The target was an allene oxide cyclase barrel-like domain-containing protein from Actinomycetes.

Target sequence: MHTLLTAILLTVTAWVPAPSTPWDVPAGARCDFPVHAEPVVDEVKTRVLARYPDGSTKREAYVGDLVLAVTNTGTGETLDADLSGSALVEYQPGGTLTTNSTWYLIGPALFGFREGGGNRPRGIWVFDGVYTVAFGPDGYKTVTVHHGSERNLCTELA

Starting minibinder sequence: MDEEKIKVLLKMIRMVLGDVKELEEELKEKYTISSYIALAKFLIIMGPDDEVTIEEAKEYLKKLK

Predicted structure:
Amino acid sequence: MHTLLTAILLTVTAWVPAPSTPWDVPAGARCDFPVHAEPVVDEVKTRVLARYPDGSTKREAYVGDLVLAVTNTGTGETLDADLSGSALVEYQPGGTLTTNSTWYLIGPALFGFREGGGNRPRGIWVFDGVYTVAFGPDGYKTVTVHHGSERNLCTELA
Amino acid sequence: MDEEKIKVLLKMIRMVLGDVKELEEELKEKYTISSYIALAKFLIIMGPDDEVTIEEAKEYLKKLK
Repeated sequence: MHTLLTAILLTVTAWVPAPSTPWDVPAGARCDFPVHAEPVVDEVKTRVLARYPDGSTKREAYVGDLVLAVTNTGTGETLDADLSGSALVEYQPGGTLTTNSTWYLIGPALFGFREGGGNRPRGIWVFDGVYTVAFGPDGYKTVTVHHGSERNLCTELA
Repeated sequence: MDEEKIKVLLKMIRMVLGDVKELEEELKEKYTISSYIALAKFLIIMGPDDEVTIEEAKEYLKKLK
């Protein structure tokens, strides 16, 4: 097994598929209504770019096409969100995708904010352009849009 | 030119290419924010697979002009 995996990695690209799973949030959690999201295009892949001496991930990339169908399940209204942005994630030691990490993004991506969860109001936010999302030790997210735009899908689906 | 935007884009370039002081000086002197964005996106997508060099990054920038 180990030898075969090593040989495969040497003859194939270093990218690994990283598909999104469908998700649901109840009314109040992000929007005033319940929301369902599921991928309709998902070619997202990831690659580790650097590791700490203990082998944990220090830096990784996410790329590839992603389109989510996002539905207000209270009304049935649906929109397709293009989320095909590219990201570099840099971890502090022991960090995760949503704690003690910073995402550097170009292009569209989606981040959900619970009440008090970050420096944006509760919502389902799509950012586009050049921006960062920094996650604190408790998951508090700080978004800085350096170039580009932001929109709240709760407003569009209401 | 917005220095905050440039700093973030240079950080992203360094995350892929490493510390490339020569390239950074060229970017500041000759190119616009759109070129920084295009280079950073190219490096994130293509850089890891091809182990893009400083010279290849410069060649890409020339094609954008």

All structures and binding outcomes here were predicted from modelled complexes, not measured.

The first trial was M15Y, which in silico lowered affinity for the target. M15, on the binder's first helix, had lain against the target's strand residues R59, L88, E90 and Y104. With tyrosine there, the binder could not be placed reliably. A flexible methionine may fit among these mixed polar and nonpolar side chains more easily than a rigid ring.

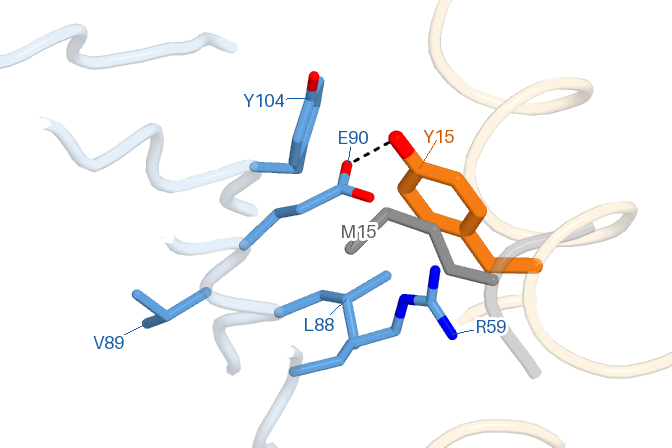
M15Y, with the old side chain in gray, the new one in orange, and target residues R59, L88, V89, E90 and Y104 in blue. Here and below, any dashes link polar atoms that lie close in one sampled model; the text counts only contacts that most of the models share.

Introducing K5H into the binder decreased its predicted affinity. K5, also on helix 1, had rested against the target's H146 and H147. The variant gave no trustworthy pose, so I could only suspect that another imidazole was an awkward shape to fit beside those histidines.

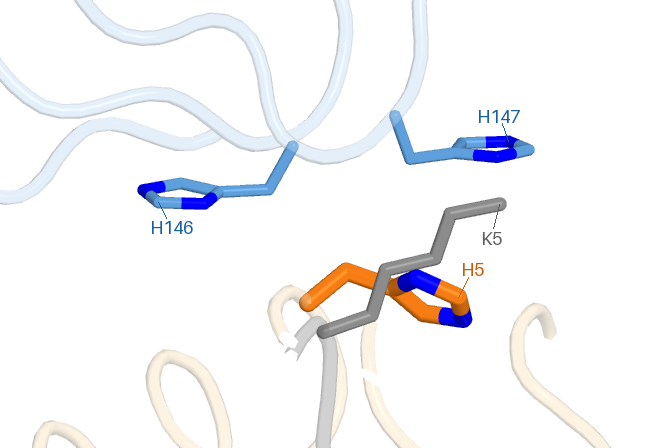
K5H beside target residues H146 and H147.

Trial 3, E4Y/I44E, was predicted to give a worse binder. E4 on helix 1 had only grazed target H146, whereas I44 on helix 3 had packed against target S86 and L88. No dependable pose emerged. Putting a carboxylate against leucine seemed the likelier problem, although the two mutations were not separated.

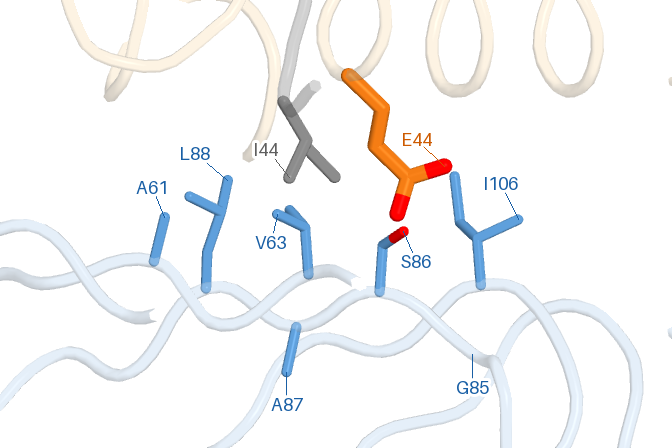
I44E laid onto the earlier design's pose, near target residues V63, S86, L88 and I106.

Modelled binding worsened with V8L/P48W. V8 on helix 1 had touched target H146, while the loop residue P48 had sat against target W15, R47 and L49, with a backbone hydrogen bond to R47. Both mutations added bulk, and the second also removed proline's restraint on the loop. The binder's position became uncertain, and either could have been responsible.

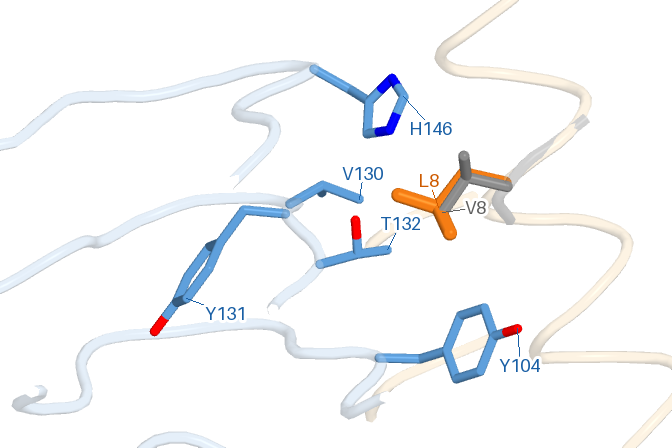
V8L near target residues Y104, V130, T132 and H146.

In silico, I44F lowered affinity. This mutation kept the side chain facing target S86 and L88 hydrophobic, yet it yielded no convincing complex. I inferred that being nonpolar was not enough here, and that a broad, flat ring could not stand in for the compact isoleucine.

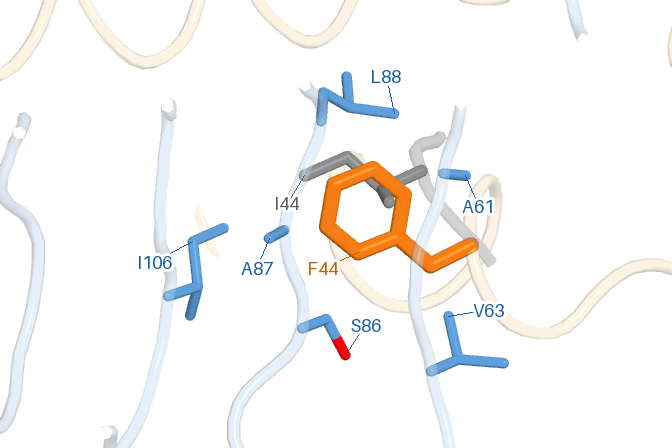
I44F facing target residues A61, V63, S86 and L88.

Introducing M15E/K41F decreased the expected affinity and left the pose unresolved. Glutamate put a negative charge where M15 had contacted target L88 and the acidic E90. Phenylalanine replaced the flexible K41 of helix 3, which had leaned on target I106. Charge repulsion and a poorly fitting ring were both plausible costs. The starting design remained the baseline.

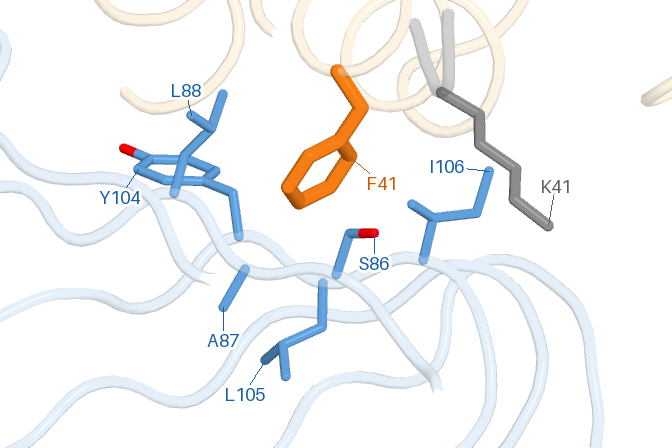
K41F near target residues S86, L88, Y104 and I106.

Trial 7, I45K/D49Q, was predicted to give a better binder and became the baseline. I45 on helix 3 had brushed target W15, V63 and S86, and lysine still brushed W15 and V63. The loop residue D49 had packed against and hydrogen-bonded to target W15 and formed a salt bridge with target R47, whereas glutamine held no lasting contact. The binder's E51 took up a salt bridge with R47 instead, and its I37 lost touch with target H147. Lysine may have suited a lightly contacted edge better than isoleucine, but this exchange of contacts did not clearly explain the gain.

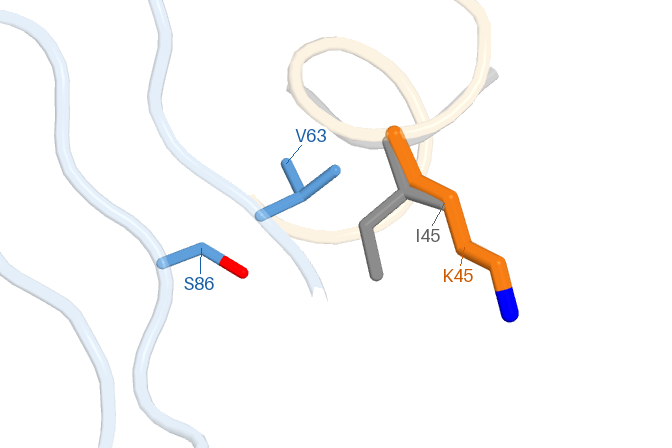
I45K beside target residues V63 and S86.

Against this new baseline, computed binding worsened with I44L. Leucine matches isoleucine in size and is similarly hydrophobic, but it branches one carbon farther from the backbone. Even that shift left no reliable pose, suggesting that packing against target S86 and L88 depended on isoleucine's particular shape.

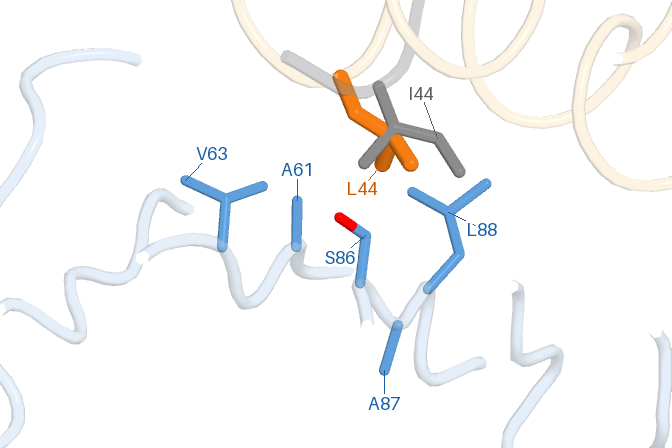
I44L facing target residues A61, V63, S86, A87 and L88.

In silico, I44W reduced affinity. The compact contact with target S86 and L88 gave way to a complex too uncertain to interpret. As with phenylalanine, a large ring probably matched this patch of strand poorly, despite offering more hydrophobic surface.

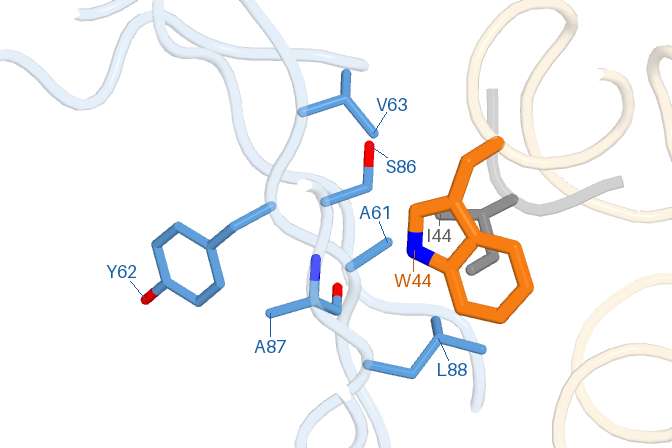
I44W near target residues Y62, V63, S86 and L88.

Introducing I44K decreased predicted affinity sharply, and the binder found no well-defined position. Lysine lacks isoleucine's branched shape and brings a charge that is costly to strip of water. Both features would be expected to count against it next to target L88.

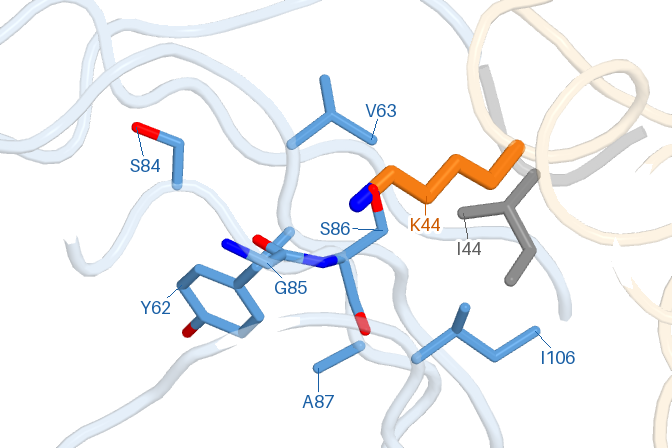
I44K laid onto the earlier design's pose, near target residues V63, S84, S86 and I106.

Trial 11, V16A, was predicted to give a far worse binder. V16 on helix 1 had packed against target L88, which the binder's M12, M15 and I44 also touched. The alanine variant had no credible pose. Removing two methyl groups probably left a gap in that hydrophobic cluster, making a modest-looking contact expensive to lose.

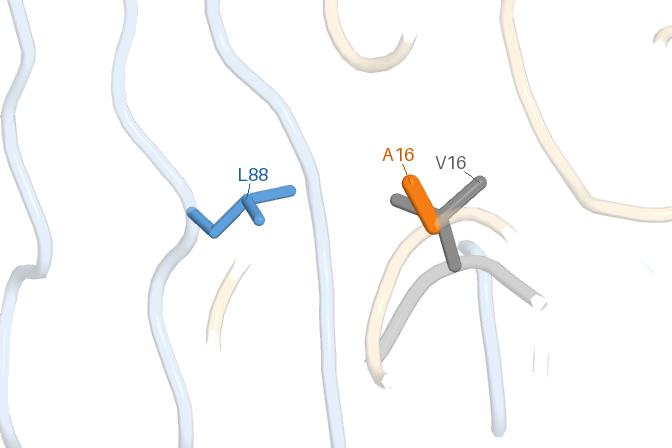
V16A beside target residue L88.

Modelled binding improved with K5A, which was carried into the baseline. Lysine had lain against target H146 and H147, while alanine sat against V130 and H146. New packing also appeared elsewhere, with the binder's V8 reaching target V130, its L9 reaching I106 and its I33 reaching H147. A small, helix-favoring residue seemed to let the binder settle more closely onto the strands, an interpretation that also fitted the poorer result with histidine.

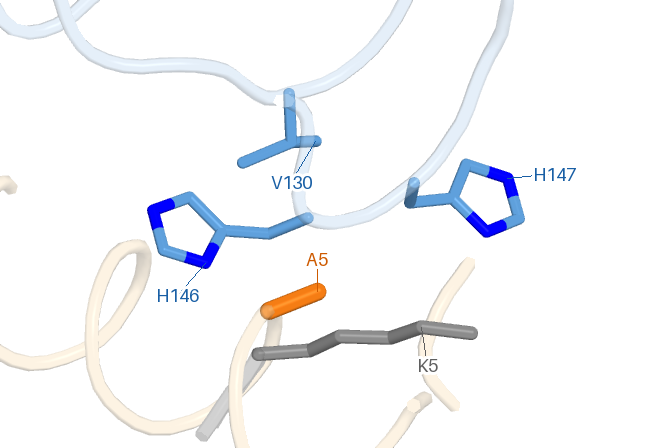
K5A among target residues V130, H146 and H147.

In silico, E4S/M12F lowered affinity. Serine packed against and hydrogen-bonded to target H146, which glutamate had only skimmed. M12 on helix 1 had nestled against target L88, Y104, L105 and I106, and phenylalanine kept these partners and added A87. The binder's V8 gained target Y104 and its I44 gained V63, but its L9 lost I106 and its M15 lost Y104. The ring may have made room for itself at its neighbors' expense, though its effect was not isolated. Forming new contacts was evidently no guarantee of a better prediction.

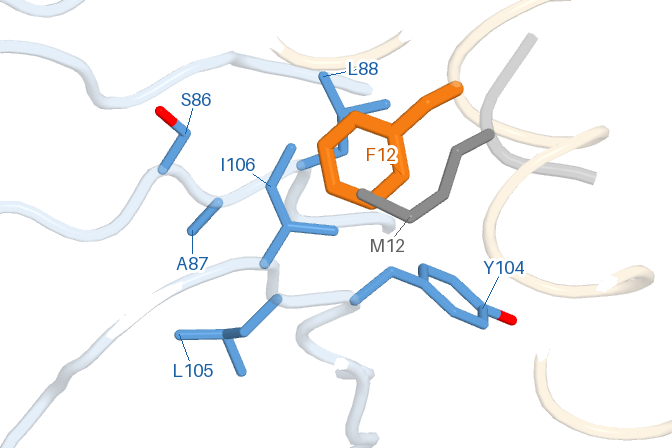
M12F among target residues A87, L88, Y104, L105 and I106.

Introducing I6K/M46I increased predicted affinity, and both mutations joined the baseline. Position 6 on helix 1 made no persistent target contact before or after. M46 on helix 3 had made none either, while isoleucine just reached target R47, and the binder's P48 stopped packing against that arginine. The contacts did not account for the improvement. An effect on the binder's own surface or fold was possible.

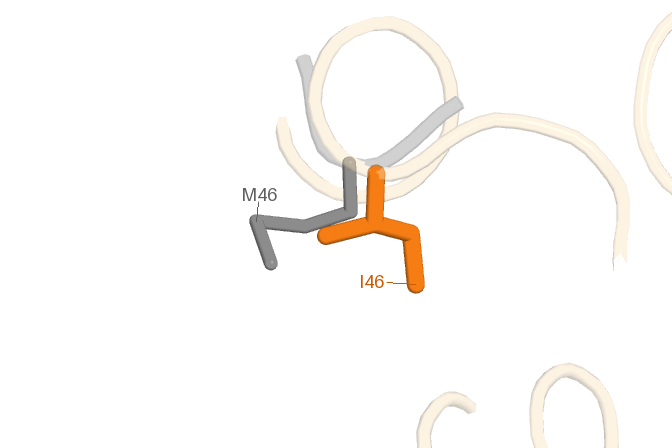
M46I, with no target residue close enough to be drawn.

Trial 15, D2L/L9D, was predicted to give a much worse binder. On helix 1, D2 had scarcely reached target H147, but L9 had packed against the hydrophobic target residues I106 and V130. The variant could not be positioned with any certainty. Burying a short, charged aspartate on that patch was the most plausible cause, although D2L could have contributed.

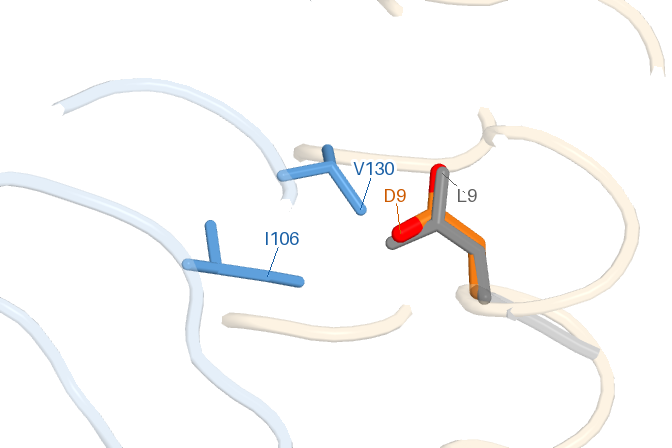
L9D facing target residues I106 and V130.

Computed binding held about level with D19P/Q49G, so the baseline stayed as it was. Neither loop residue had maintained a target contact. Proline made none either, and glycine only brushed target V12. These positions appeared to tolerate quite different backbone preferences, perhaps because they carried little of the interface.

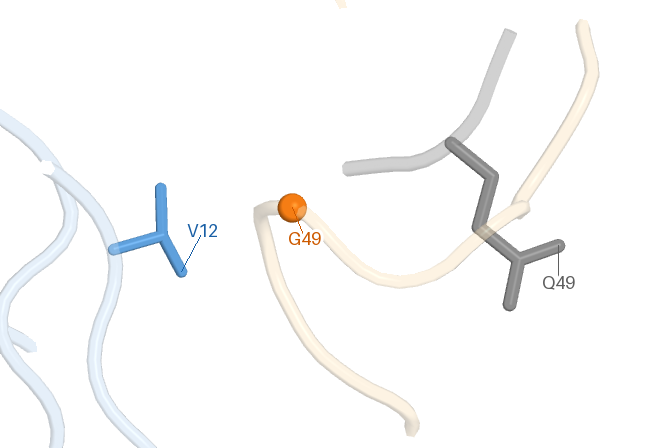
Q49G near target residue V12, with the old binder laid onto the new pose.

In silico, E4K/M12I weakened binding. Lysine grazed target H146 much as glutamate had. Isoleucine retained target L88, Y104 and I106 but missed L105. The binder's M15 gained a backbone hydrogen bond to target R59, while its K11 lost the salt bridge to E90 and its V16 lost contact with L88. Together with trial 13, this suggested that unbranched, flexible methionine filled the site with the least disturbance to its neighbors, though position 4 had changed both times.

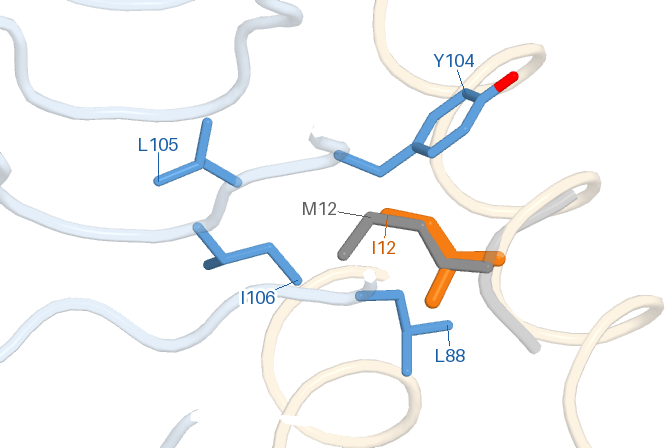
M12I among target residues L88, Y104, L105 and I106.

Introducing K28S/E59K left predicted affinity essentially unchanged, and the pair was not kept. Position 28 on helix 2 and position 59 on helix 4 had no sustained contact with the target in either design, which probably explained why changing their charges mattered so little.

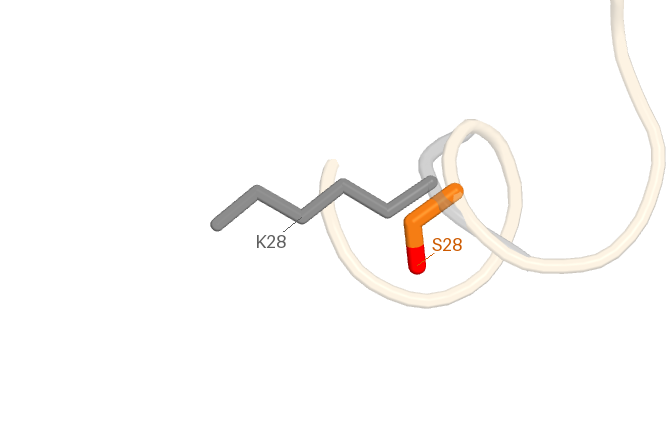
K28S, with no target residue near enough to be shown.

Trial 19, A5Q/V8Y, was predicted to give a far worse binder. A5 and V8 had both packed against target V130 and H146. Glutamine touched H146 and H147 and hydrogen-bonded to the H146 backbone, and tyrosine kept H146, but neither retained V130. The binder also lost its K11 salt bridge to target E90 and its I33 contact with H147. The larger side chains probably propped helix 1 away from the strands, a cost the new hydrogen bond did not repay.

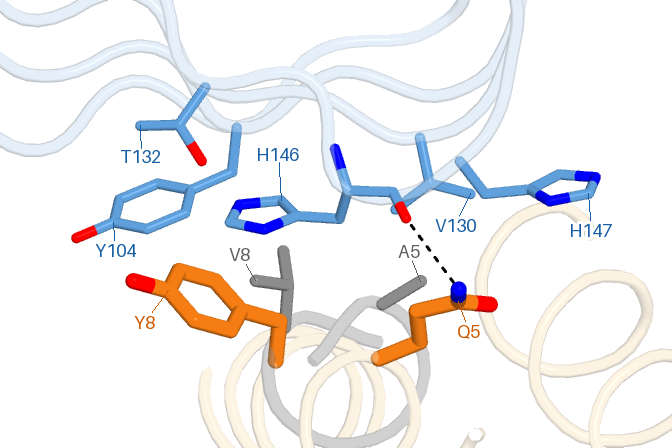
A5Q/V8Y near target residues Y104, V130, T132, H146 and H147.

The best design overall was the baseline from trial 14, carrying K5A/I6K/I45K/M46I/D49Q. It was predicted to bind far better than the starting design, with a confidently modelled interface.

Final sequence: MDEEAKKVLLKMIRMVLGDVKELEEELKEKYTISSYIALAKFLIKIGPQDEVTIEEAKEYLKKLK

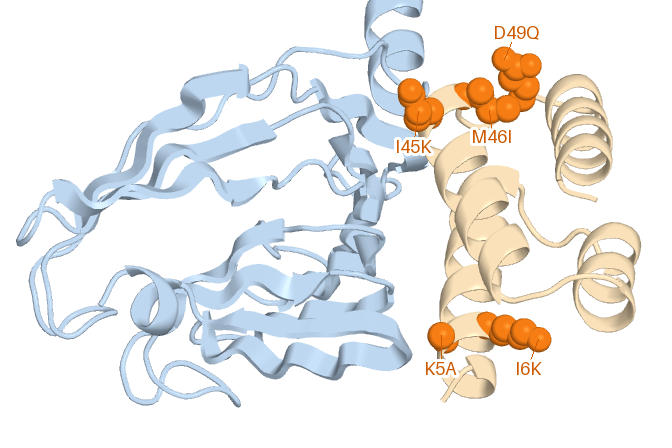
The whole final complex, with the target in pale blue, the binder in pale orange, and side chains that differ from the start as orange spheres.

The predictions favored a binder that laid closely fitted, mostly nonpolar side chains from helices 1 and 3 across the target's strands. Around target L88, Y104 and I106, they favored flexible methionines at binder positions 12 and 15, valine at 16 and isoleucine at 44, where even leucine fell short. Toward target V130 and H146, they favored a small alanine at 5 and a compact valine at 8, with leucine at 9 spanning I106 and V130. Around this core, the binder's K11 paired with target E90, while its I33, I37, K41 and P48 rested on target H147, V130, I106 and L49, respectively.

The predictions argued against putting charge into the hydrophobic contacts at binder positions 9, 15 and 44, adding bulk at 5 and 8, introducing aromatic rings at 12, 15 and 44, and trimming V16. That evidence was firmest at positions 5, 15, 16 and 44, which were mutated alone, and otherwise rested on paired mutations. Positions with little target contact left more freedom, while within the core the models favored a close fit over a larger side chain or an extra hydrogen bond.